User: Which surface does this minibinder cover on its target, a histone deacetylase from Acidimicrobiales?

Target sequence: MTSQPQRVWYVAYGSNVNEQRFLRYLLGDSDHVGARDATPPRRSKWTTAPLQLRFAGESQRWGGGVCFVDPDPLATAYVRAWDITAQQFEDVFAQENRRAIGEPFHWPTVMHSATTIGTSWYAQILPVQLPSIADDQPALTFTWTTRFPLNAPAPAYRDTITSGLADHPDLSPVHIADYLNASIEAEHP

Starting binder: GLTEEELEELYEILEEGDKDKIMEFLEEHGFKLSKEEREEFLDYLDKNDPEDVAKFVKYILPGPDHQ

Computed backbone of the complex, before any changes:
């Protein structure tokens, strides 16, 4: 089995669609350790993915439900794919999962099947189909394995996502609100 | 977040190397770790210098920004 890929599309679906928030995981700041390689993403692309967005759990940082996705061929999530190195993806994953920076993945497994590492918030690394991105670079996200109860997001977390989605060239404020509300309201209380 | 005084206390406890005191410090300051997260943290503690462990506690253990 060969080594890790050079680069991946990191598929963000929540607060990490917001460039200012996502860059903290690479650059670091007073609240973020950052990545081993702080180089900014090469580029990003807005697209859709066959994922159902969910809000669940109770975040200590935000005070409410936070984003997860489930594969669903009948669903549509608005995602931002960040062109970063495989090493950078490992470091973003670590920071999202209370793991030390520098523990490598087994990339042949991770690139080809949903793989759970650890037991924290976003422990499932998930390959994602991005039909509108025509290249051989793997596209991956991370999502839950442990299922939390559905729960509405706190205003600050929702606002962070809304602000990020506002950079999408084709989404209006009403469309963003409808999209997020539909995800929040999809389940009985 | 830990204050400067709390970080200094953490450094002192880390230098002693007493795992029970370290875990008590985390509990007293509101860190809530699952059993597996606790085991992973203790493994990290065994392999890394007090300075690196303090950074881990400050930056990583409080939790993510959430995807």
């Amino acid at each position: 089995m060969t080594s890790q890929p050079q680069r991946v599309w990191y598929v963000a679906y929540g607060s990490n669609v917001n460039e200012q928030r996502f860059l903290r995981y690479l650059l670091g700041d007073s609240d973020h350790v950052g990545a081993r390689d702080a180089t900014p993403p090469r580029r990003s692309k807005w697209t859709t993915a066959p994922l159902q967005l969910r809000f669940a759990g109770e975040s200590q940082r935000w005070g409410g439900g936070v984003c997860f996705v489930d594969p669903d061929p009948l669903a549509t999530a608005y995602v931002r794919a960040w062109d970063i190195t495989a090493q950078q993806f490992e470091d973003v994953f670590a920071q999202e999962n209370r793991r030390a920076i520098g523990e490598p993945f087994h990339w042949p497994t991770v690139m080809h099947s949903a793989t759970t590492i650890g037991t924290s918030w976003y422990a499932q690394i998930l390959p994602v189909q991005l039909p509108s991105i025509a290249d051989d670079q793997p596209a991956l996200t991370f999502t839950w394995t442990t299922r939390f109860p559905l729960n509405a997001p706190a205003p600050a977390y929702r606002d962070t996502i809304t602000s990020g989605l506002a950079d999408h060239p084709d989404l209006s404020p009403v469309h963003i609100a409808d999209y997020l509300n539909a995800s929040i309201e999809a389940e009985h209380p | 977040g830990l204050t400067e005084e709390e970080l200094e206390e953490l450094y002192e406890i880390l230098e002693e190397g007493d795992k029970d005191k370290i875990m008590e410090f985390l509990e007293e300051h509101g860190f809530k770790l699952s059993k597996e997260e606790r085991e992973e943290f203790l493994d990290y503690l065994d392999k890394n210098d007090p300075e690196d462990v303090a950074k881990f506690v400050k930056y990583i253990l409080p939790g993510p920004d959430h995807q």

Advisor: Its helices lie across the target's Ser30 to Val33 and Arg98 to Ala100 loops, while its tail reaches in among the target's Tyr13, Ser15, Trp62 and Tyr122. Every structure and binding outcome here is computed, not measured.

User: The starting binder is our baseline. Could Glu36Leu + Tyr44Phe + Asp65Gly boost its binding?

Advisor: No, predicted binding falls, and the variant has no reliable pose. Binder Glu36 only grazes target Thr119, and Tyr44 rests on target Ala100. Asp65 forms salt bridges with target Arg21 and Arg61, which glycine cannot, though any of the mutations may contribute.

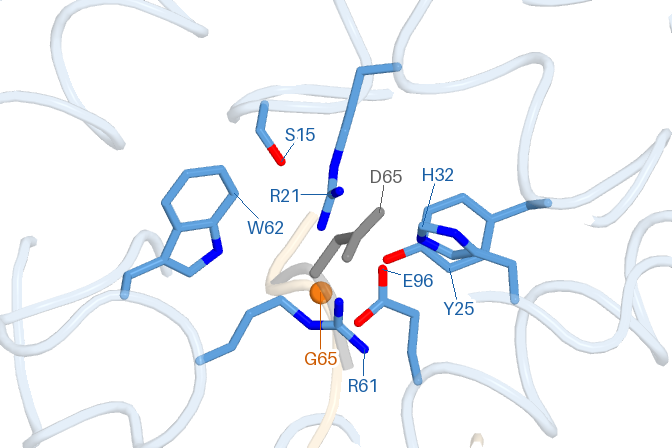
Asp65Gly near target Arg21, His32 and Arg61, with the old side chain gray, the new orange and target residues blue. Dashes in these pictures mark polar contacts in a single prediction; a bond that most other predictions lack is treated as absent in the text.

User: Which binds more tightly, Glu37Thr + Tyr44Val + Tyr59Trp or the baseline?

Advisor: The baseline, by prediction; the variant's placement is uncertain. Threonine gives up the salt bridge to target Arg98, valine offers target Ala100 less surface, and tryptophan may crowd target Ser30 to Val33, where binder Tyr59 packs.

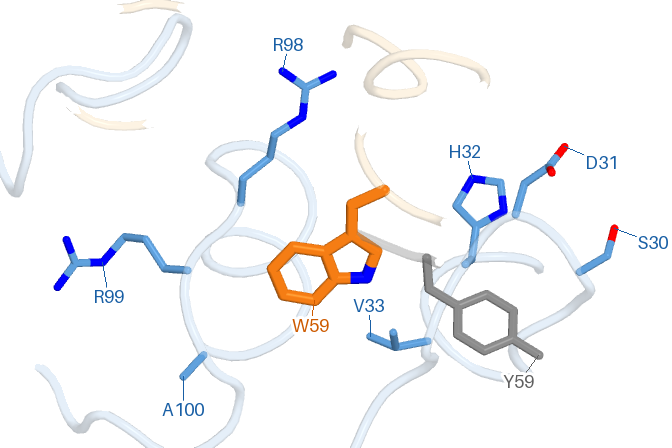
Tyr59Trp beside target Ser30, Asp31, His32 and Val33.

User: Imagine a version differing only by Leu33Val + Tyr59Phe + Ile60Val. How would its affinity compare?

Advisor: Predicted affinity is lower, with no dependable pose. Binder Leu33 brushes target Arg98, and Ile60 packs against it and target Val33. Shortening both while removing Tyr59's hydroxyl may loosen the fit.

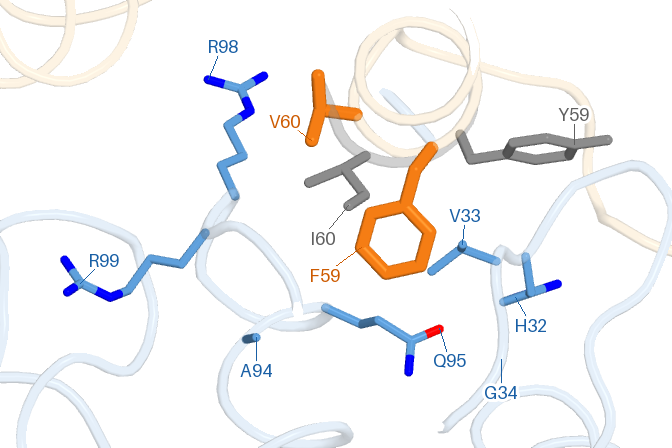
Tyr59Phe + Ile60Val laid onto the earlier pose, near target His32, Val33 and Arg98.

User: Would Lys32Gln + Tyr59Gly + Asp65Glu bind more weakly or more strongly?

Advisor: More weakly, the prediction says, without settling on a pose. Binder Lys32 holds target Arg98 through backbone, which glutamine could retain. Likelier costs are losing Tyr59's ring and pushing the charge at 65 farther out.

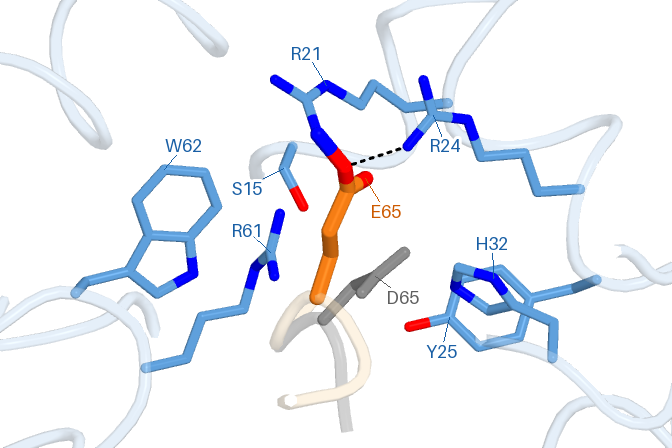
Asp65Glu near target Arg21, Tyr25, His32 and Arg61.

User: Would Glu36Tyr + Pro64Gln + Asp65Glu tighten or loosen the grip?

Advisor: It is predicted to loosen it, leaving the pose unclear. Position 36 gains bulk near target Thr119. Binder Pro64 packs on target Glu96 and Trp121, so replacing its rigid ring while lengthening its neighbour may unsettle the tail.

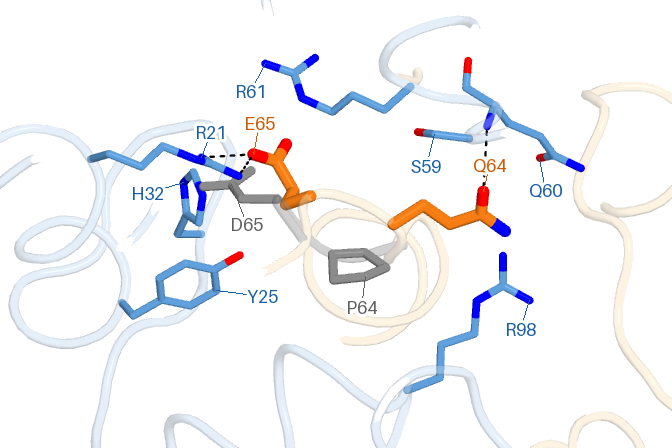
Pro64Gln + Asp65Glu near target Arg21, His32 and Arg61.

User: Evaluate the effect of Glu40Tyr + Pro62Leu + Asp65Asn.

Advisor: Predicted affinity increases, making this the baseline. Binder Leu62 packs on target Gln60 and Arg61, where proline made little contact. Asn65 gives up aspartate's salt bridges but hydrogen-bonds to target Arg61, His32 and the Asp31 backbone. Tyr40 loses the salt bridge to target Arg99, while binder Lys55 gains contacts around target Ser30. This step cannot apportion the credit.

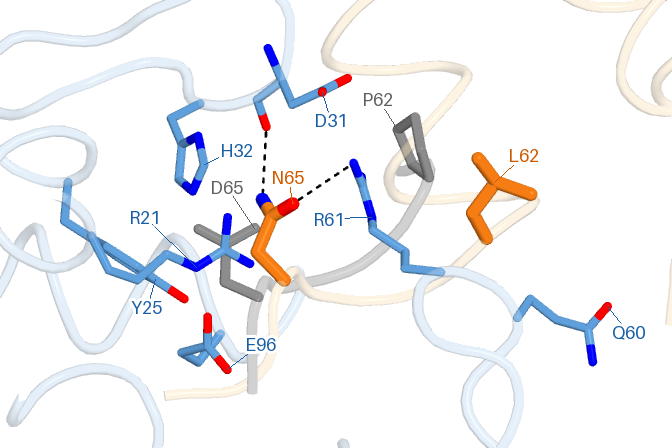
Pro62Leu + Asp65Asn near target Asp31, His32, Gln60 and Arg61.

User: Could Asp52His + Lys55Gln + Asn65Asp improve binding?

Advisor: No, binding is predicted to drop, with no trustworthy pose. Binder Asp52 has no lasting contact, but Lys55 hydrogen-bonds to the target backbone at Asp29 and His32, and Asn65 at Asp31. Disturbing both may release that loop.

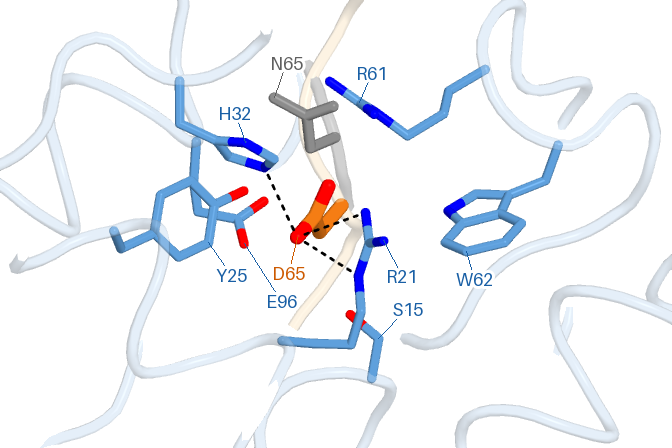
Asn65Asp near target Arg21, His32 and Arg61.

User: Compare Lys55Gln alone with the baseline: which holds tighter?

Advisor: The baseline is predicted to. The shorter, neutral glutamine loses lysine's hydrogen bonds and its packing on target Ser30, His32 and Val33. Binder Lys58 also loses its salt bridge to target Asp31. New contacts between binder Tyr40 and target Arg99 and Ala100 apparently do not compensate.

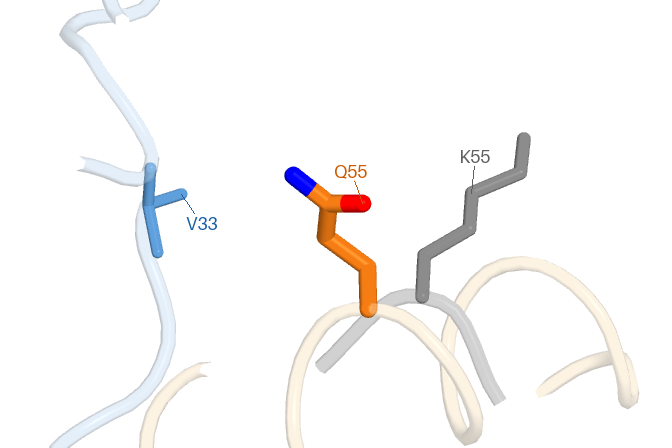
Lys55Gln near target Val33, with the old binder laid onto the new pose.

User: Suppose the differences are Ala54Ile + Lys55Gln + Tyr59Asn. How does affinity compare?

Advisor: It is predicted to be higher, so all are carried forward. Binder Tyr59, by now resting on target Arg61, becomes an asparagine that packs on target Val33 and hydrogen-bonds to the Ala94 and Arg99 backbone. Binder Glu36 gains a salt bridge to target Arg99. Gln55 only skims the target and Ile54 makes no stable contact. Since Lys55Gln alone scores worse, the gain presumably needs its companions, most plausibly Asn59.

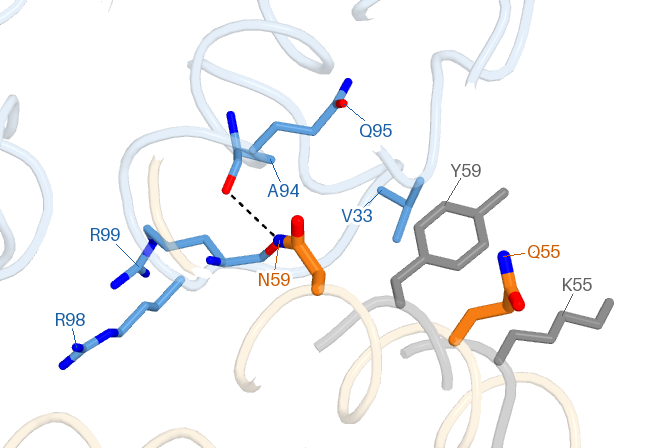
Lys55Gln + Tyr59Asn near target Val33, Ala94 and Arg99, with the old binder laid onto the new pose.

User: Would Leu45Tyr + Asp49Ser make binding weaker or stronger?

Advisor: Stronger, by prediction, and this becomes the baseline. Neither binder position, one helical and one in a loop, keeps contact with the target before or after, so contacts do not explain the gain.

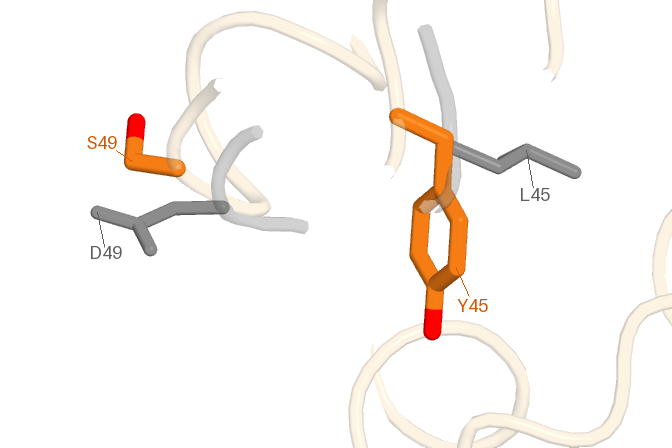
Leu45Tyr + Asp49Ser, with no target residue close enough to draw.

User: Does Glu36Gln + Tyr44Arg + Gly63Glu tighten the grip or loosen it?

Advisor: It loosens it greatly in the prediction, and no convincing pose remains. Glutamine forfeits the salt bridge to target Arg99. Arginine replaces the ring on target Ala100 with a positive charge near an arginine-rich loop. Glutamate may crowd the tail, where binder Gly63 passes target Arg61, Gln95 and Arg98.

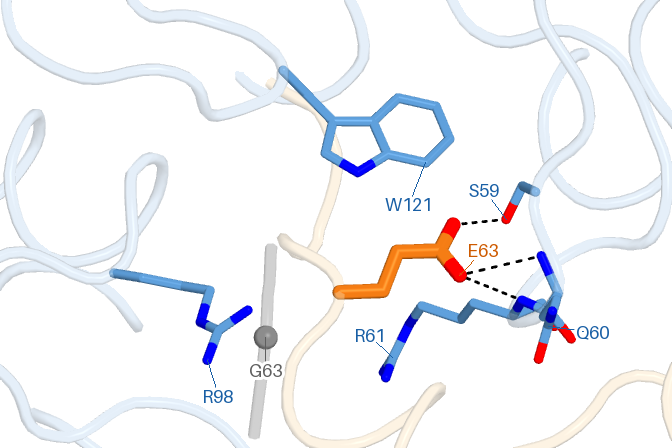
Gly63Glu near target Gln60, Arg61 and Arg98.

User: What effect does Leu62Ala have on affinity?

Advisor: Predicted affinity decreases sharply. Binder Leu62 packs on target Asp31 and His32, and its backbone bonds to target Arg61. Alanine keeps none of this, and binder Asn59 loses its hold on target Ala94 and Gln95. Leucine's bulk probably seats this end of the helix.

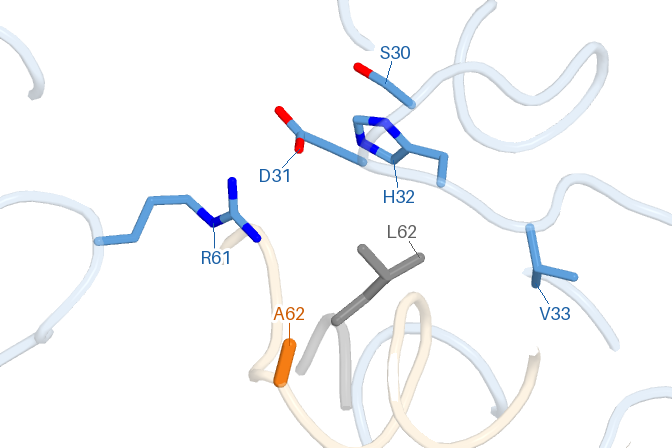
Leu62Ala beside target Asp31, His32 and Arg61.

User: Could Tyr40Glu + Asn59Leu strengthen binding?

Advisor: No, predicted binding is far weaker and the pose becomes uncertain. Binder Tyr40 now packs on target Arg99 and Glu103 and hydrogen-bonds to Glu103 and the Ala100 backbone; glutamate could be repelled by Glu103. Leucine cannot reproduce Asn59's side-chain hydrogen bonds. Either loss could be responsible.

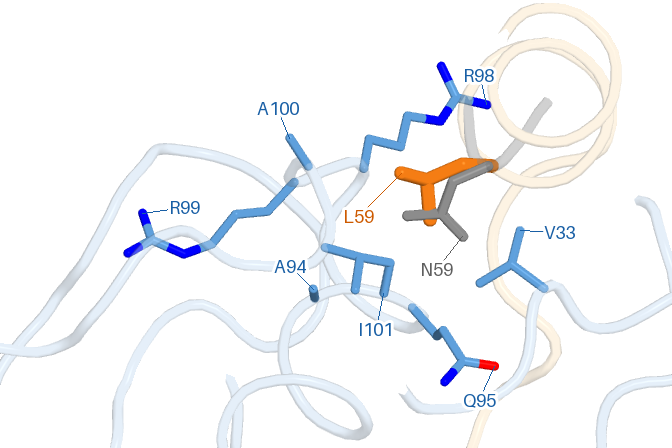
Asn59Leu near target Val33, Ala94, Gln95 and Arg99.

User: Which binds more tightly, the baseline or Gly1Lys + Glu51Ala + Leu61Glu?

Advisor: The variant is predicted to, and it takes over as the baseline. Binder Lys1 just reaches target Ser30, while positions 51 and 61 have no persistent contact either way. At target Arg98, a backbone bond from binder Lys32 replaces packing by binder Phe31. These small shifts leave the cause unclear.

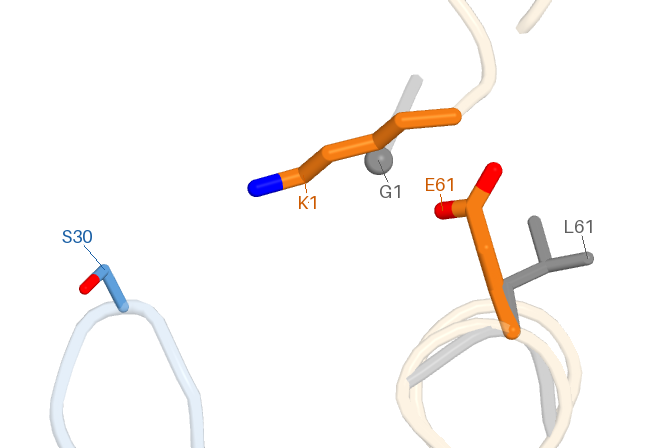
Gly1Lys + Leu61Glu, with target Ser30.

User: Imagine adding Tyr40Phe + Gln67Arg. Where would affinity stand?

Advisor: Much lower, by prediction, with no clear pose. Phenylalanine lacks the hydroxyl that likely bonds to the target's Ala100 backbone. Binder Gln67 fits among target Tyr13, Asn16, Tyr122 and Phe142, hydrogen-bonding to Tyr10, Tyr13 and the Phe142 backbone. A longer, charged arginine may not fit, although neither mutation is isolated.

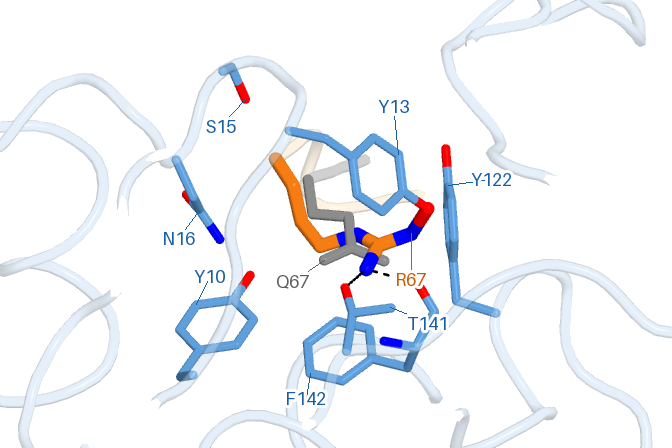
Gln67Arg among target Tyr10, Tyr13, Tyr122 and Phe142.

User: Would Asn65Asp alone bind more weakly or more strongly?

Advisor: More weakly, according to the prediction. Aspartate restores salt bridges to target Arg21 and Arg61 but loses the bond to the target's Asp31 backbone, and binder Glu36 loses its bridge to target Arg99. Asparagine's amide can donate a hydrogen bond where aspartate cannot, which may matter more here than charge.

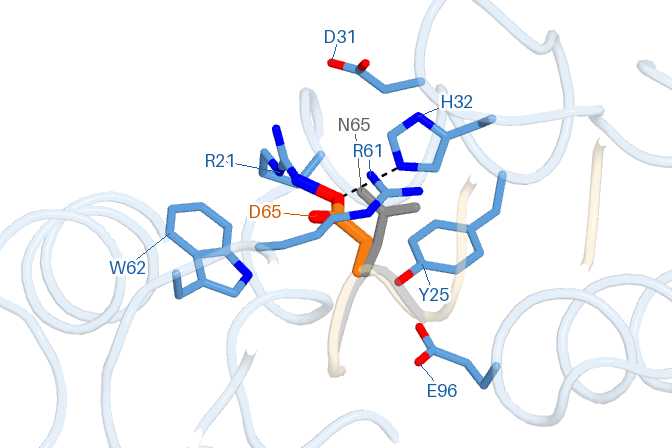
Asn65Asp near target Arg21, Asp31, His32 and Arg61.

User: Would Phe31Val tighten or loosen the hold?

Advisor: It is predicted to tighten it, so the mutation stays. Neither residue has a steady target contact in this binder loop, but binder Ile60 gains a backbone hydrogen bond to target Arg98. The smaller side chain may let that region settle.

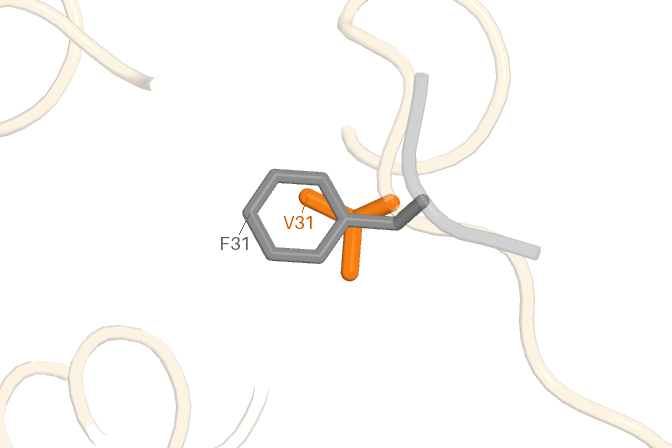
Phe31Val, with no target residue near enough to show.

User: Which design is best overall, and what does this target want?

Advisor: The Phe31Val baseline is best, with a confidently modelled interface and far better predicted binding than the start.

Final binder: KLTEEELEELYEILEEGDKDKIMEFLEEHGVKLSKEEREYFLDYYDKNSPADVIQFVKNIELGPNHQ

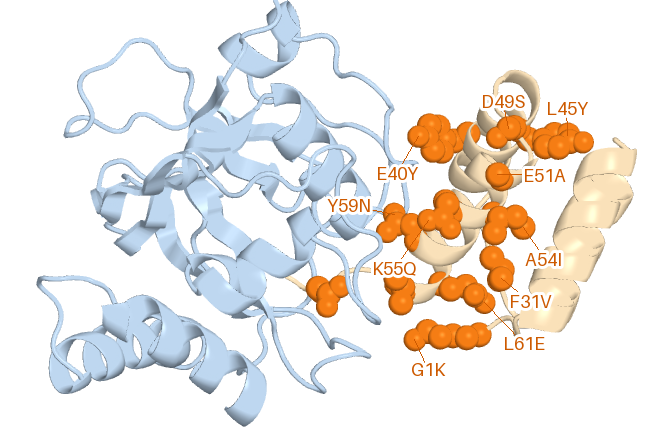
The whole final complex, with the target pale blue, the binder pale orange and side chains that differ from the start as orange spheres.

The predictions favor a tail that combines close packing with hydrogen bonds. Binder Pro64 rests on target Glu96 and Trp121, the never-mutated His66 sits among target Trp62, Trp121, Tyr122 and Tyr157, and Gln67 bonds near target Tyr10 and Tyr13. The clearest preferences, each tested alone, are leucine over alanine at binder position 62, neutral asparagine over aspartate at 65, and valine over phenylalanine at 31.

Along the helices, the predictions favor a small amide at binder position 59 to meet the target backbone, glutamates at 36 and 37 for target Arg99 and Arg98, and aromatic rings at 40, 44 and 56 over the target's Arg99 to Glu103 loop. That evidence comes from contacts and combined mutations, so it is less certain.

Avoid shrinking Leu62 or making position 65 acidic. Be wary, too, of added bulk or charge at 63 and 67, and of removing the hydrogen-bonding groups at 40 and 59, since variants with those changes have much weaker predicted binding.